# Designing a nanobody against a bacteriophage protein from Acidovorax

The target is a bacteriophage protein from an unclassified Acidovorax, possibly a single domain of it.

Target sequence: MPVTAGTGGGVPNMTLKAWAYVTSAGALVRGFNVASASRAGLGAYQVNFSAAMATAEYVGRVVVVSSASSGVIATVVTNGTGSCKVFPSSGGGGGGGADSAFYVEIYE

Starting nanobody, numbered sequentially along the chain: QVQLVESGGGLVQAGGSLRLSCAASGRTFSDYHMAWFRQAPGKEREFVAAVTSRGNPFYADSVKGRFTISRDNAKNTVFLQMNSLKPEDTAVYYCAATLRGFNLDSEEGFDYWGQGTQVTVSS

Backbone model:
């Protein structure tokens, strides 16, 4: 259901439902509504929520914080309602996974 | 539109190795996320390994450290190197592909499937 402005001028916003700072080793350093994080492979991370999202249609945003390799970018992929995956990588297609620390944020 | 054909299955003794290949047809192979799933008799199909279109590999816990997924975009092929095989790895192995970027460790995340190749690990 889309969020619409109420009578009287307030504008509803998407709510930050979870966030985490995760190291390149996959360690959860700090966050909100995140139970655990892990490194599932080279440049492949899972972030498990404490309380699940209402749907698997949540919005994920990710930024790479620090990387030994220049040109690392990351994507976030929904993984049911209980988790997301984060994939930092280098180069173009076929360039491969690259470990990196990141912030991930989830909105609903 | 991609068609997937697996090969490399067979009979192998416990502790042995096999390398599965999945040949993909289509012009945009490099855009696909690729995965291997497996199904043992009487069991549900389960995730084994995946590699994103950008080359990020990841694994089910049961195979991590023993199996390696890789892709060769020039040859439109994804591979699964299976080492230290156990009888519980016996299954039909399926190659899968999707352009969608979600649920990459479950069946519902994948749109295209091969017909499978049998792997049998004897003790």
């Amino acid at each position: 259901m889309p969020v619409t402005a109420g009578t009287g001028g307030g504008v509803p916003n998407m709510t930050l439902k979870a966030w985490a700072y995760v190291t390149s080793a996959g360690a959860l350093v700090r966050g909100f509504n995140v139970a655990s994080a892990s490194r599932a492979g080279l440049g492949a991370y899972q972030v498990n929520f404490s309380a699940a999202m209402a749907t698997a249609e949540y919005v994920g945003r990710v930024v790479v914080v620090s990387s030994a390799s220049s040109g690392v970018i990351a994507t976030v992929v929904t993984n049911g309602t209980g988790s997301c995956k984060v994939f930092p990588s280098s180069g173009g297609g076929g360039g491969g996974g690259a470990d990196s620390a990141f912030y991930v944020e989830i909105y609903e | 539109q991609v068609q997937l054909v697996e090969s490399g299955g067979g009979l192998v003794q416990a502790g042995g190795s096999l390398r599965l290949s999945c040949a993909a047809s289509g012009r945009t192979f490099s855009d696909y996320h690729m995965a291997w799933f497996r199904q043992a008799p009487g069991k549900e199909r389960e995730f084994v390994a995946a590699v994103t279109s950008r080359g990020n590999p990841f694994y089910a816990d049961s195979v991590k450290g023993r199996f390696t997924i890789s892709r060769d975009n020039a040859k439109n092929t994804v591979f699964l190197q299976m080492n230290s095989l156990k009888p519980e790895d016996t299954a039909v192995y399926y190659c899968a592909a999707t352009l969608r970027g979600f649920n990459l460790d479950s069946e519902e995340g994948f749109d295209y499937w091969g017909q499978g190749t049998q792997v049998t690990v004897s003790s």

All structures and binding outcomes here are computed predictions, not assay measurements.

## Round 1. What does p.Tyr59Asn do in the binder's CDR2?

Result: The predicted stability of the complex is essentially unchanged. Tyr59 only grazes target Ala40, and the smaller, polar asparagine does the same. The ring seems to contribute little in this pose, and the starting nanobody remains the working design.

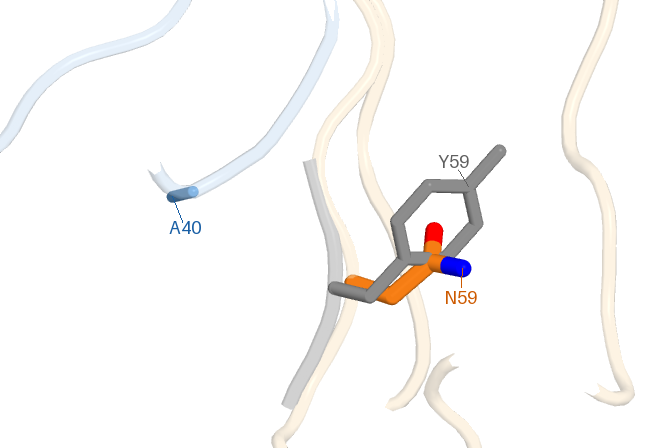
p.Tyr59Asn beside target Ala40, with the old side chain in gray, the new one in orange and target residues in blue. Only one of the repeated predictions is pictured each time, with dashes for its possible hydrogen bonds; the text counts only contacts that most of the models share.

## Round 2. How does the complex respond to p.Arg54Ile in CDR2?

Result: This mutation is predicted to destabilize the complex severely. Arg54 lies against target Ser89, hydrogen-bonds to it and to the Gly91 backbone, and makes a backbone-to-backbone bond with Gly96. The variant cannot be placed reliably. A branched hydrocarbon probably suits this polar, glycine-rich stretch poorly, so arginine stays.

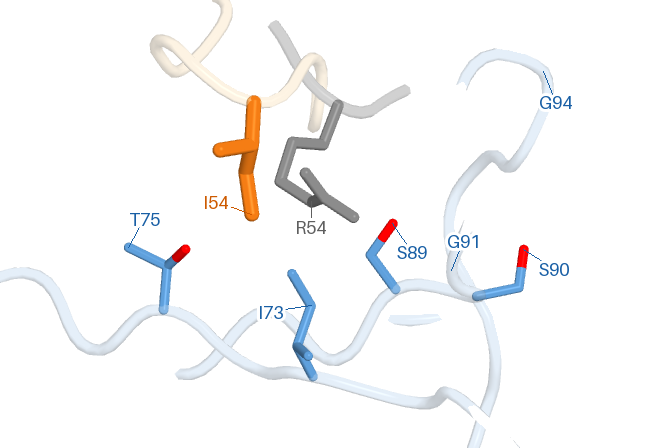
p.Arg54Ile with target Ile73, Ser89, Ser90 and Gly91.

## Round 3. What follows from p.Asn56Asp in CDR2?

Result: A large destabilization is predicted. Asn56 hydrogen-bonds to the backbone of target Gly43 and Pro88 while resting against Phe87 and Gly97. Aspartate has nearly the same shape, yet yields no trustworthy model of the complex. It replaces a hydrogen-bond donor with a negative charge, which backbone carbonyls would be likely to repel. Asparagine is retained.

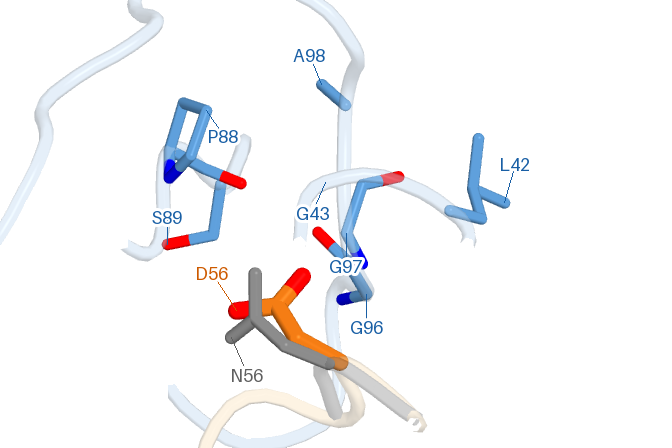
p.Asn56Asp laid onto the earlier design's pose, near target Gly43, Pro88 and Gly97.

## Round 4. What is the effect of p.Asn103Gln in CDR3?

Result: Glutamine is predicted to destabilize the complex. Asn103 pairs its backbone with that of target Thr78 and hydrogen-bonds to the Gly80 backbone. Gln103 keeps the pairing but loses the Gly80 bond, leaning on target Asn79 instead.

Elsewhere, binder Pro57 loses contact with target Leu42, and binder Phe58 with Ala40 and Ala44. One extra methylene may be enough to shift the whole fit. The mutation is dropped.

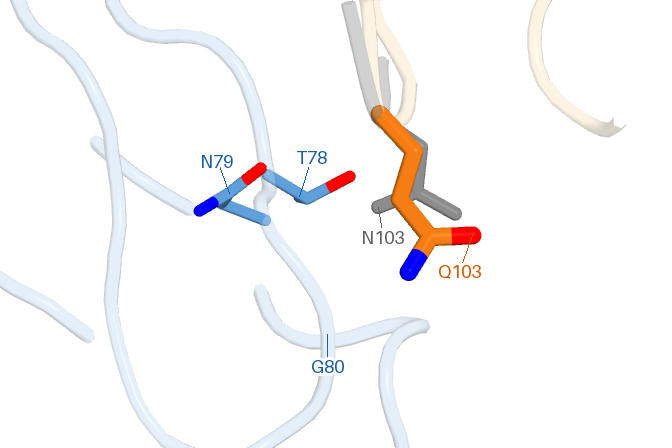
p.Asn103Gln with target Thr78, Asn79 and Gly80.

## Round 5. How does p.Leu104Val fare in CDR3?

Result: The complex is predicted to be strongly destabilized. Leu104 makes a hydrophobic contact with target Val77, whereas the valine variant has no dependable placement. Valine is also nonpolar, but it is shorter and branches nearer the backbone, so reach and shape appear to matter. The working design keeps leucine.

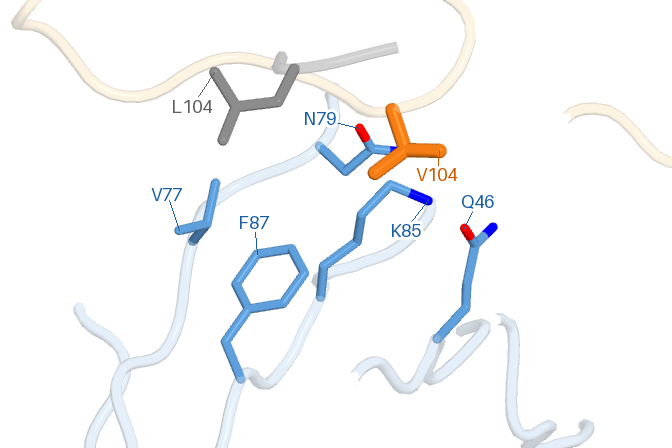
p.Leu104Val laid onto the earlier design's pose, near target Val77, Lys85 and Phe87.

## Round 6. What happens with p.Asn103Thr in CDR3?

Result: Threonine is predicted to destabilize the complex sharply. No convincing pose emerges, so the fate of the Asn103 bonds to target Thr78 and Gly80 is unknown. Together with round 4, this suggests that polarity alone is insufficient and that the Gly80 backbone calls for an amide at asparagine's length. Asn103 stays.

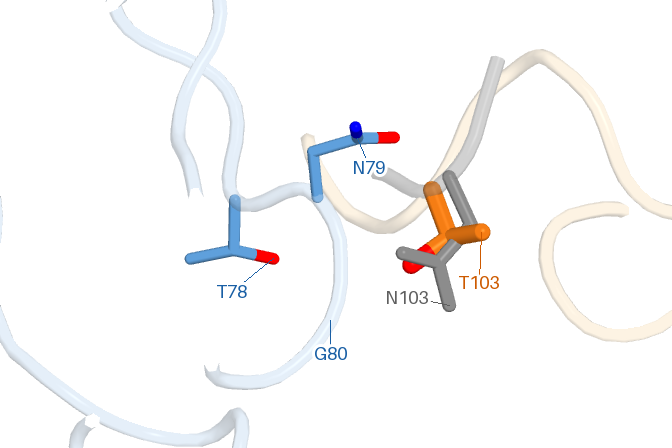
p.Asn103Thr with target Thr78, Asn79 and Gly80.

## Round 7. What does p.Phe102Tyr change in CDR3?

Result: The prediction shows no appreciable change in stability. Phe102 rests on target Thr78, while tyrosine, with its added hydroxyl, rests on target Ala56. The exchange suggests that neither contact is decisive. With no clear gain, phenylalanine remains.

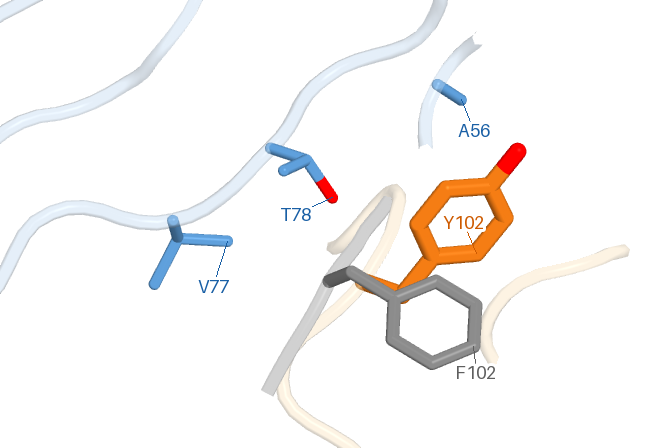
p.Phe102Tyr with target Ala56, Val77 and Thr78.

## Round 8. What comes of p.Phe58Leu in CDR2?

Result: The mutation is predicted to destabilize the complex. Phe58 spans target Ala40, Ala44, Lys85 and Phe87, but leucine touches only Lys85. Binder Pro57 also parts from target Leu42, and binder Phe102 from Thr78. A broad nonpolar ring seems to cover this patch in a way the smaller aliphatic group cannot. Phe58 is kept.

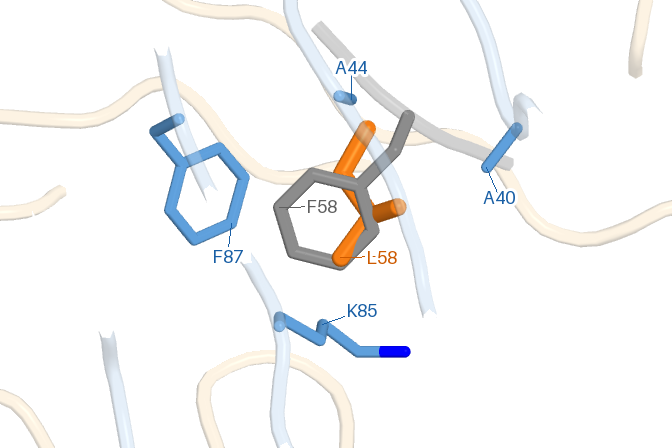
p.Phe58Leu with target Ala40, Ala44, Lys85 and Phe87.

## Round 9. How does p.Asn56Gln affect the design in CDR2?

Result: It is predicted to destabilize the complex greatly. Glutamine offers the same amide that Asn56 uses at target Gly43 and Pro88, yet the variant's position on the target is uncertain. The longer chain probably overshoots those backbone partners. Aspartate preserves size and glutamine preserves chemistry, but the site appears to need both, and asparagine stays.

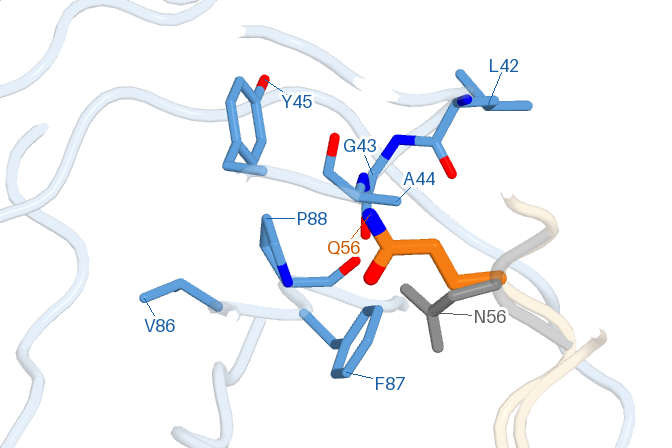
p.Asn56Gln laid onto the earlier design's pose, near target Gly43, Phe87 and Pro88.

## Round 10. What does p.Asp105Thr do in CDR3?

Result: A major destabilization of the complex is predicted. Asp105 sits against target Lys85 and forms a salt bridge with it. Neutral threonine cannot supply that charge pairing, a likely reason why no credible binding geometry is found. Aspartate remains in the working design.

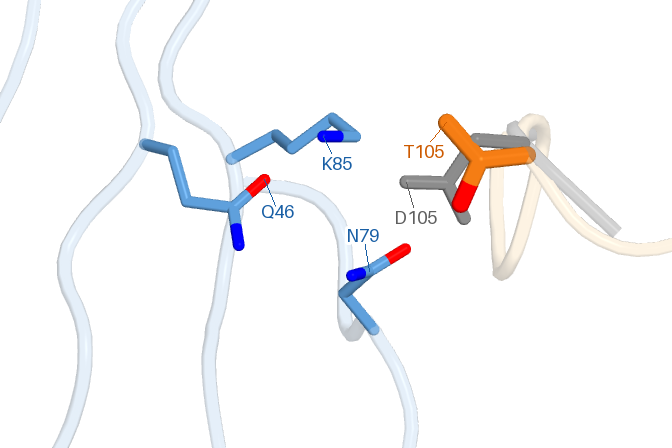
p.Asp105Thr laid onto the earlier design's pose, near target Gln46, Asn79 and Lys85.

## Round 11. How does the complex respond to p.Gly55Arg in CDR2?

Result: Arginine is predicted to stabilize the complex. Gly55 makes a backbone-to-backbone hydrogen bond with target Gly97. Arg55 preserves it and adds a bond to the Gly95 backbone. A long hydrogen-bond donor plausibly suits a glycine-rich loop, where backbone groups are the available partners.

Neighbouring binder Arg54 gives up its hydrogen bonds to target Ser89 and Gly96, so a simple tally of bonds does not explain the gain. The Arg55 variant becomes the working design.

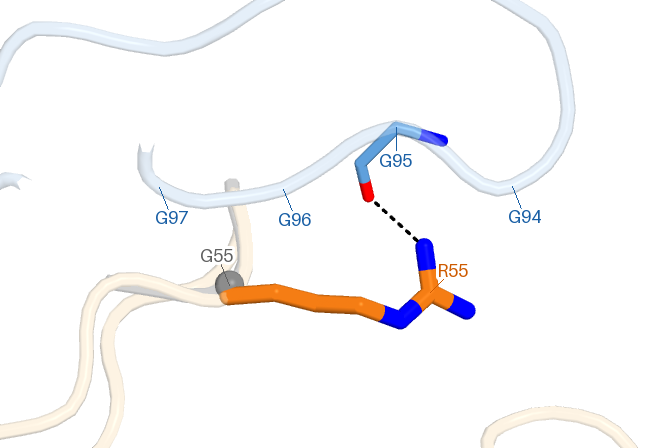
p.Gly55Arg with target Gly94, Gly95, Gly96 and Gly97.

## Round 12. What is the effect of p.Tyr59Trp in CDR2?

Result: This substitution is predicted to stabilize the complex. In the working design, which now carries Arg55, Tyr59 pairs its backbone with target Ala40. Tryptophan maintains that bond and also lies against Gly41, while binder Asn56 picks up contact with target Gly97.

Glycine leaves the target's backbone exposed, and the wider indole ring may cover it better than tyrosine does. Trp59 joins Arg55 in the working design.

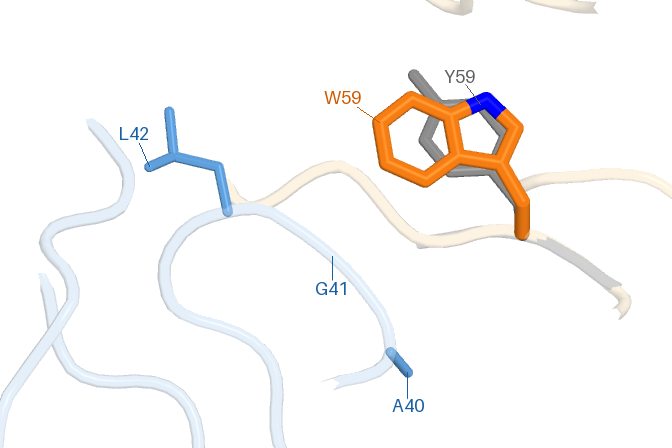
p.Tyr59Trp with target Ala40, Gly41 and Leu42.

## Round 13. What follows from p.Leu104Glu in CDR3?

Result: Glutamate is predicted to destabilize the complex heavily. Leu104 now nestles against both Val77 and Phe87 of the target, and the variant cannot be positioned with confidence. Pressing a carboxylate onto that greasy surface would probably cost it water without adequate compensation. Given the valine result too, the site seems to need both nonpolar character and sufficient reach. Leucine is retained.

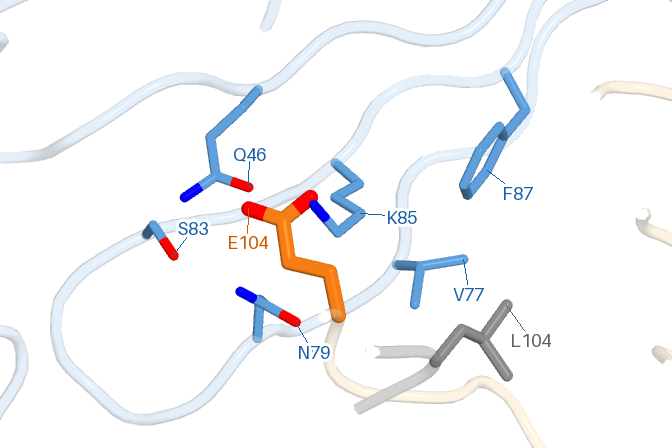
p.Leu104Glu laid onto the earlier design's pose, near target Val77, Lys85 and Phe87.

## Round 14. How does p.Phe58His fare in CDR2?

Result: The complex is predicted to be severely destabilized. Phe58 still covers target Ala40, Ala44, Lys85 and Phe87, whereas histidine gives no reliable model. Its ring is aromatic but smaller and more polar. Read alongside the leucine variant, this suggests that the patch favors a group that is both broad and hydrophobic. Phenylalanine stays.

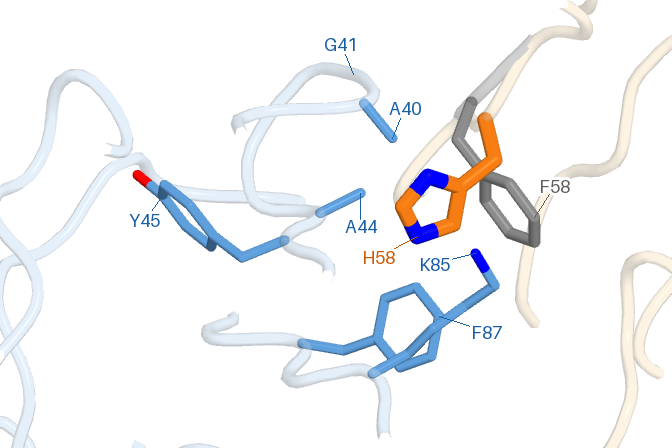
p.Phe58His laid onto the earlier design's pose, near target Ala40, Ala44, Lys85 and Phe87.

## Round 15. What happens with p.Asp105Lys in CDR3?

Result: Reversing the charge is predicted to destabilize the complex greatly. The Asp105 salt bridge to target Lys85 would give way to two positive groups facing each other, and no dependable pose results. Since neutral threonine also fares badly, the missing attraction may matter even without added repulsion. Asp105 is kept.

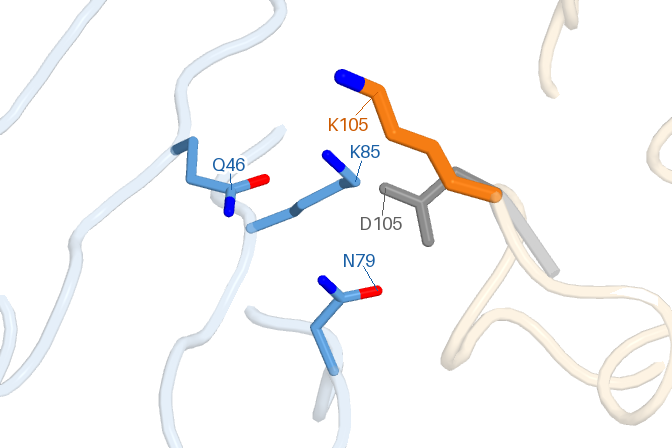
p.Asp105Lys laid onto the earlier design's pose, near target Gln46, Asn79 and Lys85.

## Round 16. What comes of p.Asn56Met in CDR2?

Result: Methionine is predicted to cause a large destabilization. In the working design, Asn56 hydrogen-bonds to target Ser89 as well as the Gly43 and Pro88 backbone, and fits against Gly43, Phe87 and Gly97. The variant's placement is unresolved. Methionine is longer and has no side-chain donor, which supports the inference that this site needs a compact, neutral amide. Asparagine remains.

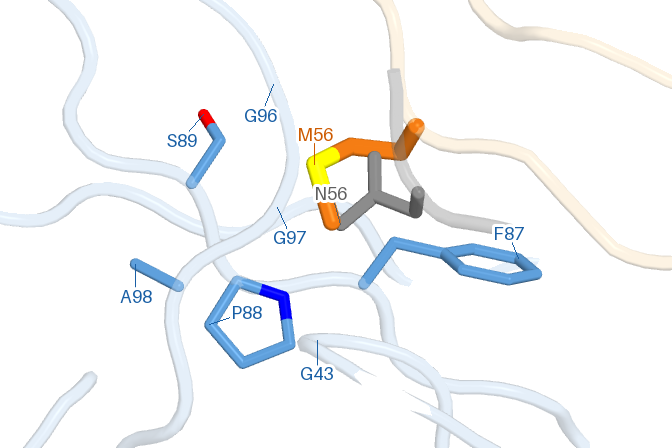
p.Asn56Met with target Gly43, Phe87, Pro88, Ser89 and Gly97.

## Round 17. What does p.Trp59Asp do in CDR2?

Result: Aspartate is predicted to destabilize the complex. Trp59 bonds through its backbone to target Ala40 and covers Gly41, while Asp59 merely brushes Ala40. Binder Asn56 loses contact with target Gly97, binder Pro57 loses its backbone bond to Leu42, and a hydrogen bond from framework Lys64 moves from the target's Arg39 backbone to Ala40.

Asparagine matches tyrosine in round 1, when neither engages the target much, so a small residue may simply forfeit the extra support that tryptophan gives CDR2. Trp59 stays.

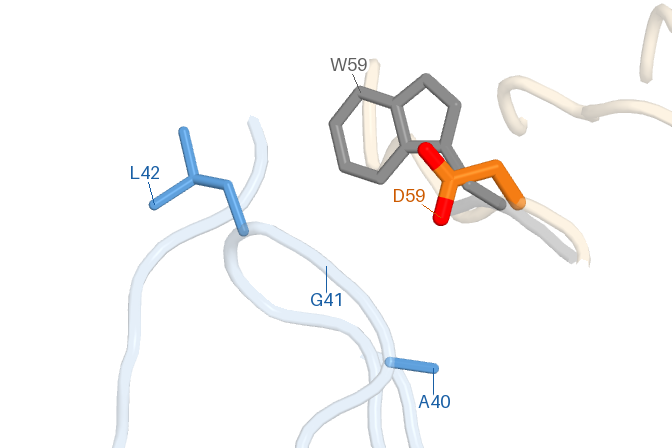
p.Trp59Asp with target Ala40, Gly41 and Leu42.

## The final design and what the target wants

The best design overall carries p.Gly55Arg and p.Tyr59Trp. It is predicted to form a far more stable complex than the starting nanobody, and its interface is modelled with confidence.

Final sequence: QVQLVESGGGLVQAGGSLRLSCAASGRTFSDYHMAWFRQAPGKEREFVAAVTSRRNPFWADSVKGRFTISRDNAKNTVFLQMNSLKPEDTAVYYCAATLRGFNLDSEEGFDYWGQGTQVTVSS

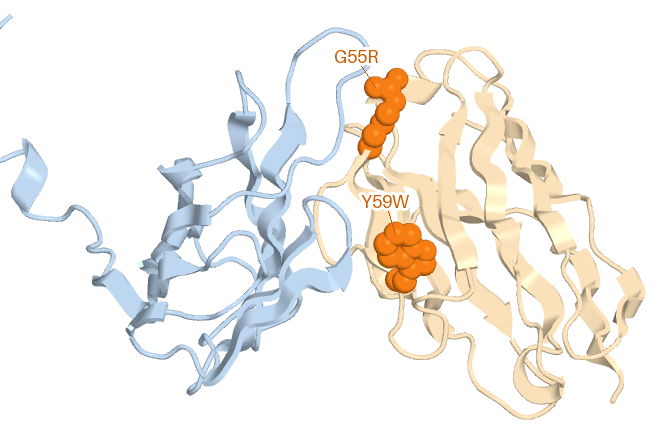
The whole final complex, with the target in pale blue, the binder in pale orange and the side chains changed by p.Gly55Arg and p.Tyr59Trp as orange spheres.

In CDR2, the predictions favor arginine at positions 54 and 55, beside target Ser89 and the glycine-rich loop, and asparagine at 56 for the Gly43 and Pro88 backbone. They favor phenylalanine at 58 over the patch formed by target Ala40, Ala44, Lys85 and Phe87, and tryptophan at 59 against Gly41. Binder Thr52, Pro57 and Lys64 also touch the target, but alternatives there are untested.

In CDR3, they favor asparagine at 103 for target Thr78 and Gly80, leucine at 104 for Val77 and Phe87, and a negative charge at 105 opposite Lys85. Position 102 accepts phenylalanine or tyrosine and makes no notable contact in the final model.

The predictions argue against isoleucine at 54, aspartate at 59, smaller or more polar groups at 58 and 104, and loss of the acid at 105. Even close relatives of asparagine are disfavored at 56 and 103. Overall, they favor preserving these closely fitted residues while placing larger side chains at 55 and 59, where the target's glycines leave its backbone within reach.